Side-chain changes in a minibinder designed against an actinomycete acylphosphatase

Target, an acylphosphatase from Actinomycetes: MTDESDVRGREVRGRDDGDRDDGGRDQGACTEKSQLVIWVTGQVQGVGFRWWVREQASALGLGGSASNLEDGSVEIVLEGTRSDCAEVLAKVQRGGAPGRVESAVHRWGPRTGATTFTVS

Starting design, an 86-residue minibinder: MARLYFSPNDPVAVIKDGDREFEIYLYEVPGPKGRALNIRIKEKGKREILTIKYEPENFSKELSKELLLEVKRLAREELRRRGFIR

This is the structural model for those sequences.
Amino acid sequence: MTDESDVRGREVRGRDDGDRDDGGRDQGACTEKSQLVIWVTGQVQGVGFRWWVREQASALGLGGSASNLEDGSVEIVLEGTRSDCAEVLAKVQRGGAPGRVESAVHRWGPRTGATTFTVS
Amino acid sequence: MARLYFSPNDPVAVIKDGDREFEIYLYEVPGPKGRALNIRIKEKGKREILTIKYEPENFSKELSKELLLEVKRLAREELRRRGFIR
Repeated sequence: MTDESDVRGREVRGRDDGDRDDGGRDQGACTEKSQLVIWVTGQVQGVGFRWWVREQASALGLGGSASNLEDGSVEIVLEGTRSDCAEVLAKVQRGGAPGRVESAVHRWGPRTGATTFTVS
Repeated sequence: MARLYFSPNDPVAVIKDGDREFEIYLYEVPGPKGRALNIRIKEKGKREILTIKYEPENFSKELSKELLLEVKRLAREELRRRGFIR
């Protein structure tokens, strides 16, 4: 309503007071990030699939990787918010990527710290 | 005392056949060798659940690609056997 009532002057102080410090705990509040690993089988190597995944992940600011594996599958690692990772998974499951996704399996887990998205 | 290596509320795979879609979940349960997995198959939009017990020889805290692919294969075989999918 009035802006000075929301800026009233002593608005922000209690940060130090919380436990979060502040003390640690950043895994919950400030970095709410997860890892999602997806393994995809089908005609997914040599058809532009990893590049397509990189485009989806980059559009959401996700770190991670897309890698061809020796058995013909592709391993996708996504690190970012849970909702952003799930969005890429849903796109893979809906079948809009180049090639032919015949099957996908996945698991969630804690981040390992990827900050960029690479293809290999 | 079903304990999973990661979230029991997240599917690890989806199987689609025509208009039917099945989510696959894993739960760790006690088994003859101490640990086993229940593979739960839930059709989207339905409340009925199929369960298969699976006893891999090697468990880890983190589920591997090979284990998850086998879980999905077993789920697909069961759905096919019961006539839910081709």

The site lies mainly on the target's strands, around Trp39 and the stretch from Ser103 to Arg107. The binder's first strand pairs with target His106 through the backbone of Val12, while its first helix presents Lys65, Leu68, Leu69 and Lys72 to the neighbouring surface. All structures and binding outcomes here are computed predictions, not measurements. Changes always refer to binder residues.

In round 1, under Ala13Glu + Leu69His + Lys72Phe, predicted affinity falls sharply, and the changes are dropped. The variant cannot be placed reliably on the target. In the starting design, Ala13 grazes target Ala104 to His106, binder Leu69 rests on target Val105, and Lys72 hydrogen-bonds to target Ser103 and the Ala104 backbone. Polar groups beside the valine may be costly, but no single change can be blamed.

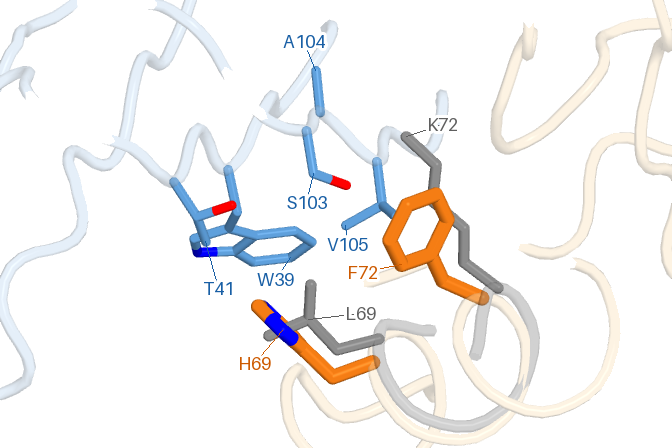
Lys72Phe and Leu69His near target Trp39, Thr41 and Ser103 to Val105, with old side chains in gray, new ones in orange and target residues in blue. Dashes in these pictures mark polar contacts in a single prediction; the description keeps to bonds found in a majority of the models.

For Leu69Phe, in round 2, the prediction is that binding is up, and this becomes the best design so far. The leucine reached only target Val105, whereas the phenylalanine also lies against Trp39, Thr41, Ser103 and Ala104. The binder shifts, and Lys65 loses its hydrogen bond to target Ser73. The broad nonpolar ring probably covers enough of the strand surface to outweigh that loss.

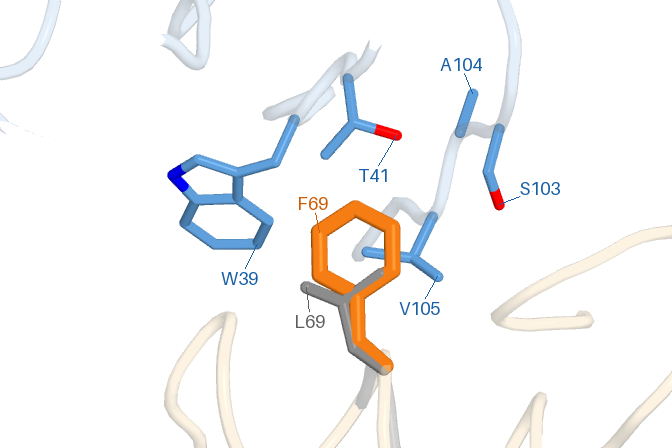
Leu69Phe with target Trp39, Thr41 and Ser103 to Val105.

On the round 3 prediction, Pro8Glu + Arg40Lys + Phe69Glu would make binding much weaker, so the round 2 design stands. Binder positions 8 and 40 make no lasting contact before or after. Glu69 keeps only target Val105 from the patch that the ring covered. Replacing an aromatic surface with a carboxylate, which prefers water, is the likeliest cause.

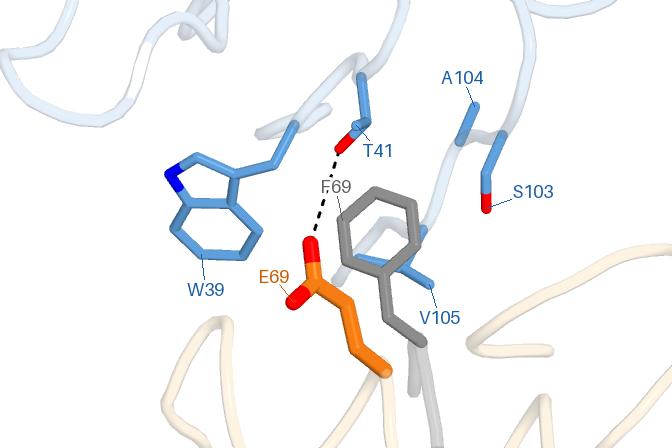
Phe69Glu with target Trp39, Thr41 and Ser103 to Val105.

Under Arg3Lys + Leu68Asp + Phe69Trp, in round 4, computed affinity drops steeply, and the variant is set aside. No trustworthy complex emerges. Binder Arg3 had no stable contact, but Leu68 sat against target Trp39 and Val105, a poor setting for an aspartate. Tryptophan may also be too bulky at position 69, although this round cannot separate the two effects.

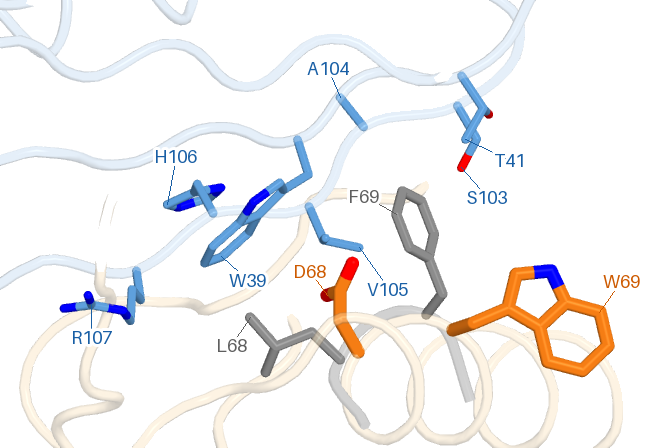
Phe69Trp and Leu68Asp near target Trp39, Thr41 and Ser103 to Arg107.

In round 5, the call for Arg3Leu + Leu63Pro + Lys65Arg is that modelled binding is up, and all three are carried forward. Binder position 3 stays off the target, and Pro63 touches target Arg107 as the leucine did. Like the lysine, Arg65 lies along target Trp39 and Leu69 and forms a salt bridge with Asp71. The pose adjusts, and binder Glu62 regains the salt bridge to target Arg107 seen at the start. Proline may stiffen the loop before the helix, and arginine may stack better on tryptophan, but neither is tested alone.

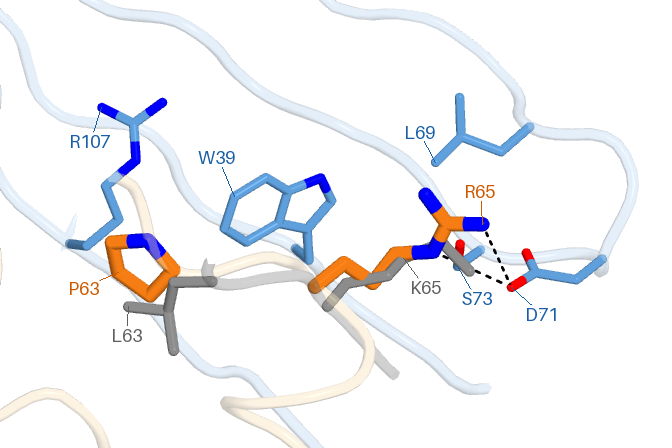
Lys65Arg and Leu63Pro with target Trp39, Leu69, Asp71, Ser73 and Arg107.

As predicted in round 6, Lys72Arg would leave binding essentially no different, and the lysine stays. The arginine rests on target Ser103 and Val105 but lacks the lysine's hydrogen bonds to Ser103 and the Ala104 backbone. This suggests that those bonds contribute little, or that packing can replace them.

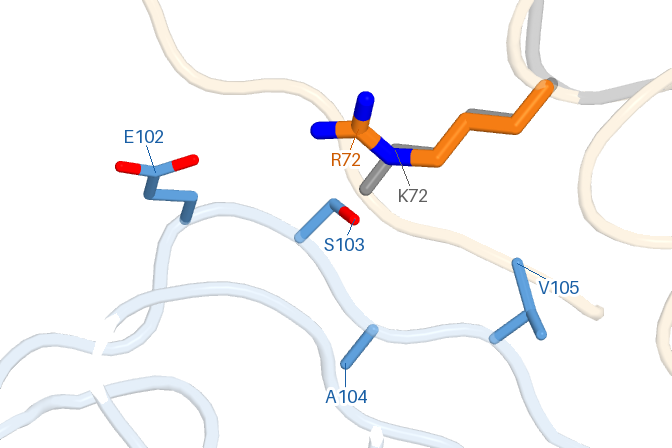
Lys72Arg with target Glu102 to Val105.

Under the round 7 changes, Glu62Lys + Arg65Lys + Phe69Gly, expected affinity goes far down, and none is kept. The binder finds no dependable position. Glycine removes the ring from target Trp39, Thr41 and Val105 and tends to destabilize helices, while Lys62 puts a positive charge where glutamate paired with target Arg107. Lys65 was compatible with earlier complexes, so it is the least likely cause.

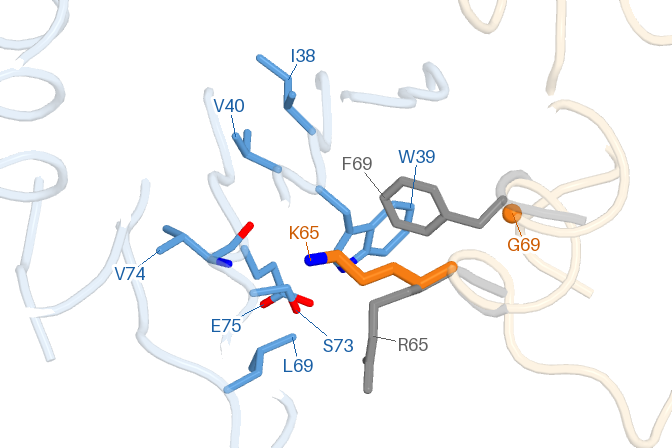
Phe69Gly and Arg65Lys near target Trp39, Leu69, Ser73 and Glu75.

For Ser7Asp + Phe69Lys + Lys72His, in round 8, predicted binding is down by a wide margin, and the round 5 design remains the best so far. Asp7 brushes target Arg82, where the serine had no regular partner, and His72 exchanges the lysine's hydrogen bonds for packing on target Ser103 and Val105. Lys69 leaves the ring's patch and forms a salt bridge with target Asp71. Neither that pair nor a new contact between binder Ala13 and target Val105 appears to repay the lost aromatic packing.

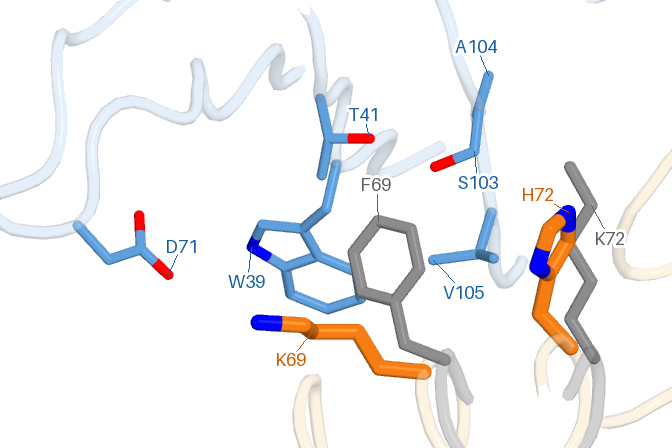
Phe69Lys and Lys72His with target Trp39, Thr41, Asp71 and Ser103 to Val105.

On the prediction for round 9, Leu3Arg + Tyr5Phe + Pro63Leu would make binding weaker, and the changes are discarded. Binder position 3 remains out of contact. Tyr5 lay against target Arg107, Gly109 and Pro110, and Pro63 against Arg107, but neither replacement stays on the target. Binder Glu62 also loses its salt bridge. This edge of the interface seems to loosen, whether through the missing hydroxyl or the reversal of two round 5 changes.

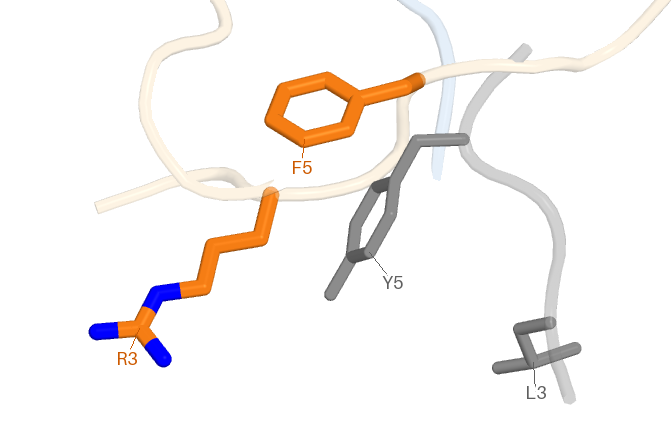
Tyr5Phe and Leu3Arg, with no target residue close enough to be drawn.

In round 10, under Pro11Arg + Glu62Asp + Phe69Tyr, modelled affinity goes down, and the variant is not retained. Arg11 preserves the backbone hydrogen bond to target His106 and adds packing there, while the shorter Asp62 no longer reaches target Arg107. Tyr69 keeps most of the ring's contacts and hydrogen-bonds to the backbone of target Trp39 and Thr41. Burying a hydroxyl may cost more than those bonds return, though the other changes could also explain the decline.

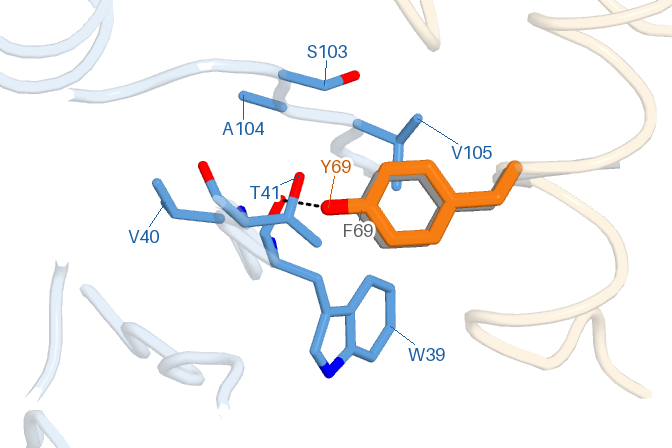
Phe69Tyr with target Trp39 to Thr41 and Ser103 to Val105.

The round 11 call for Ser7Glu + Arg65Leu + Phe69Gly is that computed binding is heavily down, and the changes are rejected. Again no credible complex forms. Binder Ser7 had no lasting contact to lose, but leucine cannot reproduce the salt bridge from Arg65 to target Asp71, and glycine leaves the ring's patch bare. Both losses fall around target Trp39 and probably compound each other.

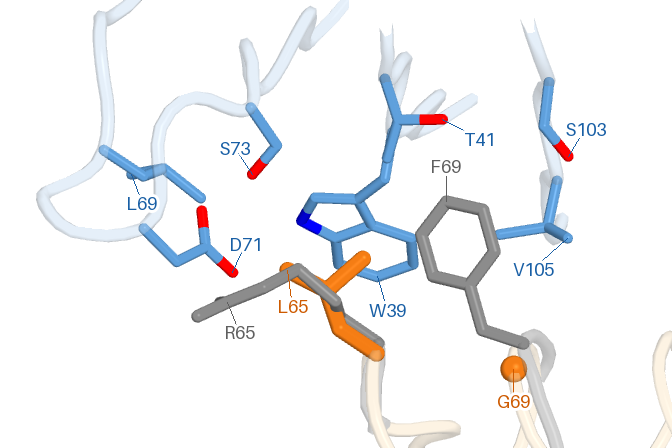
Phe69Gly and Arg65Leu near target Trp39, Thr41, Leu69, Asp71 and Val105.

In round 12, Arg47Lys would, by prediction, make little difference to binding, and it is not adopted. Neither side chain engages the target from this binder loop, and the charge is conserved, so the result is unsurprising despite a shift in pose.

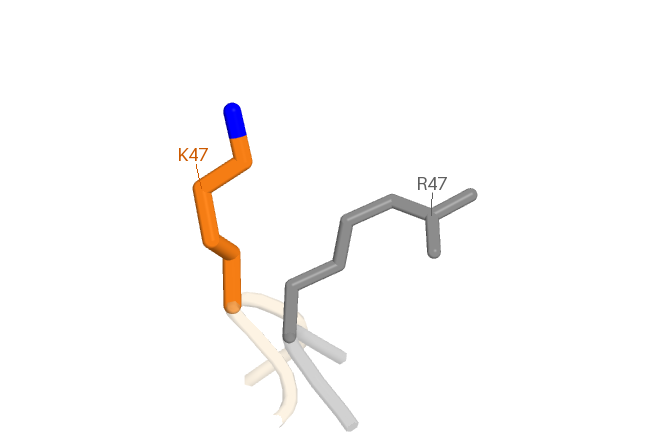
Arg47Lys, with no target residue near enough to appear.

Under Tyr5Ile + Ser7Arg + Arg65Tyr, in round 13, predicted affinity goes down, leaving the round 5 design in place. Ile5 only skims target Arg107, giving up the tyrosine's wider contact. Arg7 reaches target Trp108 but brings its charge close to target Arg82. Tyr65 still lies on target Trp39 and Leu69, with a hydrogen bond to Asp71 replacing the salt bridge, and binder Glu62 parts from target Arg107. Poorer charge matching is a plausible shared explanation.

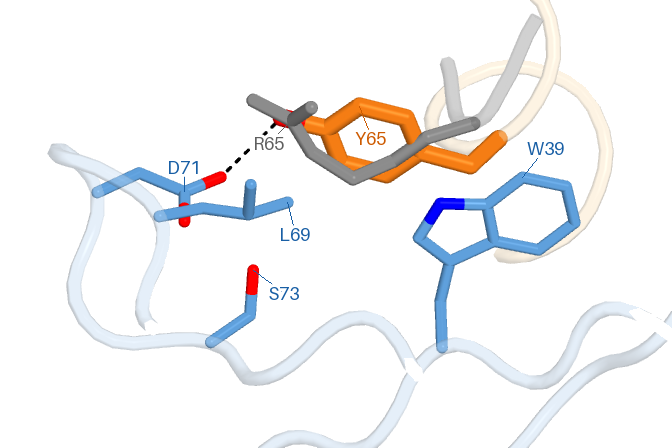
Arg65Tyr with target Trp39, Leu69, Asp71 and Ser73.

For Ala13Gly + Glu62Ile + Lys72Leu, in round 14, binding is predicted to be up, and the variant becomes the best design so far. Gly13 grazes target Ala104 to His106 as the alanine did, Ile62 gives up the salt bridge to target Arg107, and Leu72 packs against target Ser103 and Val105 without the lysine's hydrogen bonds. As the binder resettles, its Val14 gains a backbone hydrogen bond with target Ala104 and touches Gln93, and its Leu4 meets target Arg107. Binder Asp10 leaves target Arg82 and Trp108, and Phe69 leaves target Ser103. Longer strand pairing and a more nonpolar helix face may explain the gain, which belongs to the three changes together.

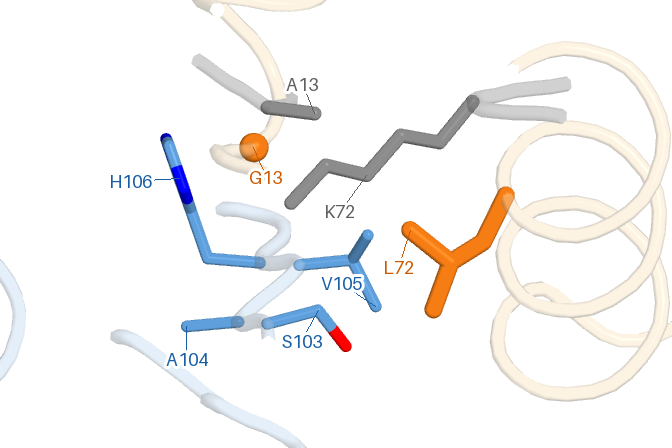
Lys72Leu and Ala13Gly with target Ser103 to His106.

On the round 15 prediction, Leu4Pro would leave binding about the same, and the leucine is kept. The proline loses the contact with target Arg107, which suggests that this peripheral packing adds little.

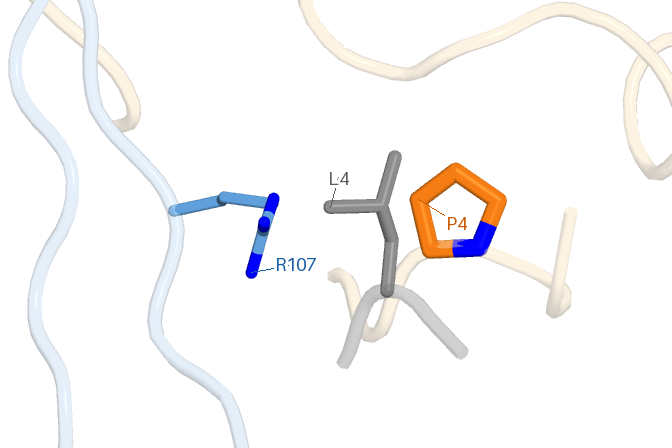
Leu4Pro with target Arg107.

Under Leu4Trp + Arg65Val + Phe69Ala, in round 16, expected affinity falls a long way, and the round 14 design stands. Trp4 loses target Arg107, though a similar loss was tolerated with proline. Val65 retains target Trp39 but neither Leu69 nor Asp71, and Ala69 makes no sustained contact. The two shortened helix side chains probably leave the centre of the interface underfilled.

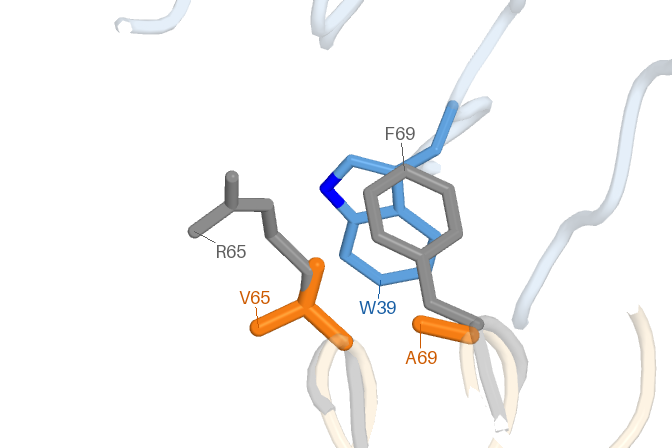
Phe69Ala and Arg65Val with target Trp39.

In round 17, the call for Asp10Met is that modelled binding is flat, and the aspartate stays. It has had no stable partner since round 14, and methionine only brushes target Arg82, so little seems to be at stake here.

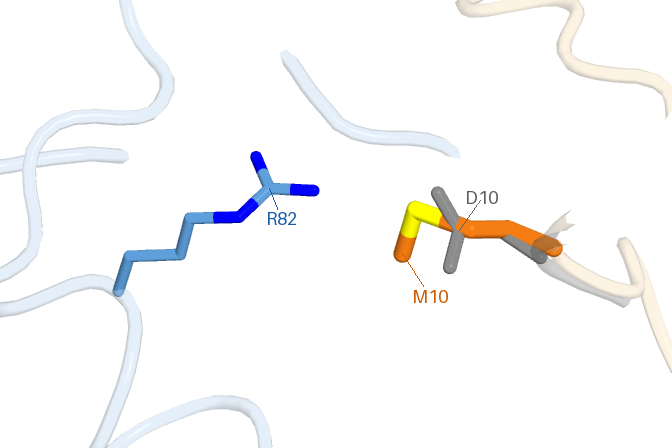
Asp10Met with target Arg82.

The best design overall is that of round 14, which carries Arg3Leu + Ala13Gly + Glu62Ile + Leu63Pro + Lys65Arg + Leu69Phe + Lys72Leu. It is predicted to bind far better than the starting design, and its interface is modelled with confidence.

Final design: MALLYFSPNDPVGVIKDGDREFEIYLYEVPGPKGRALNIRIKEKGKREILTIKYEPENFSKIPSRELLFEVLRLAREELRRRGFIR

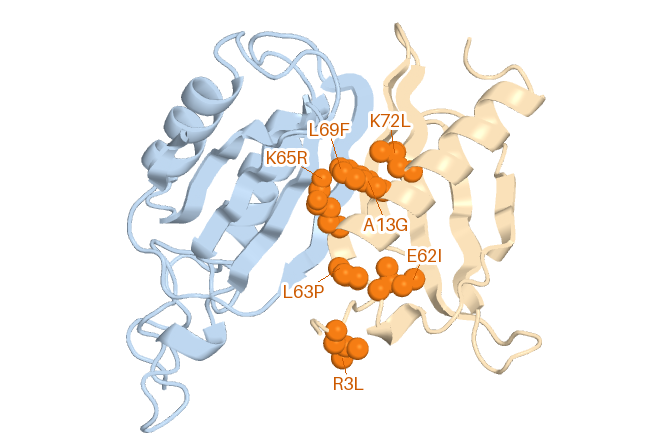
The whole final complex, with the target in pale blue, the binder in pale orange and side chains that differ from the start as orange spheres.

The predictions favor a binder that pairs a strand with the target's Glu102 to His106 and lays a largely nonpolar helix face over target Trp39 and Val105. In the final design, the backbones of binder Val12, Val14 and Lys16 bond to target His106, Ala104 and Glu102, respectively. On the helix, phenylalanine at 69 is the best-supported choice, being the only change to improve predicted binding on its own. Binder Leu68 flanks it, and position 65 favors a long, positive side chain that can lie along target Trp39 and Leu69 and reach Asp71. Position 72 accepts lysine, arginine or leucine, with leucine in the best design, and the salt bridge from position 62 appears dispensable.

The predictions argue against small or charged residues at binder position 69, an acid at 68, short or uncharged residues at 65, and a positive charge near target Arg82, although each was tried only alongside other changes. The same caveat applies to histidine, tyrosine and tryptophan at 69, none of which appeared in an improved design. Single changes at binder loop positions 4, 10 and 47 make little predicted difference.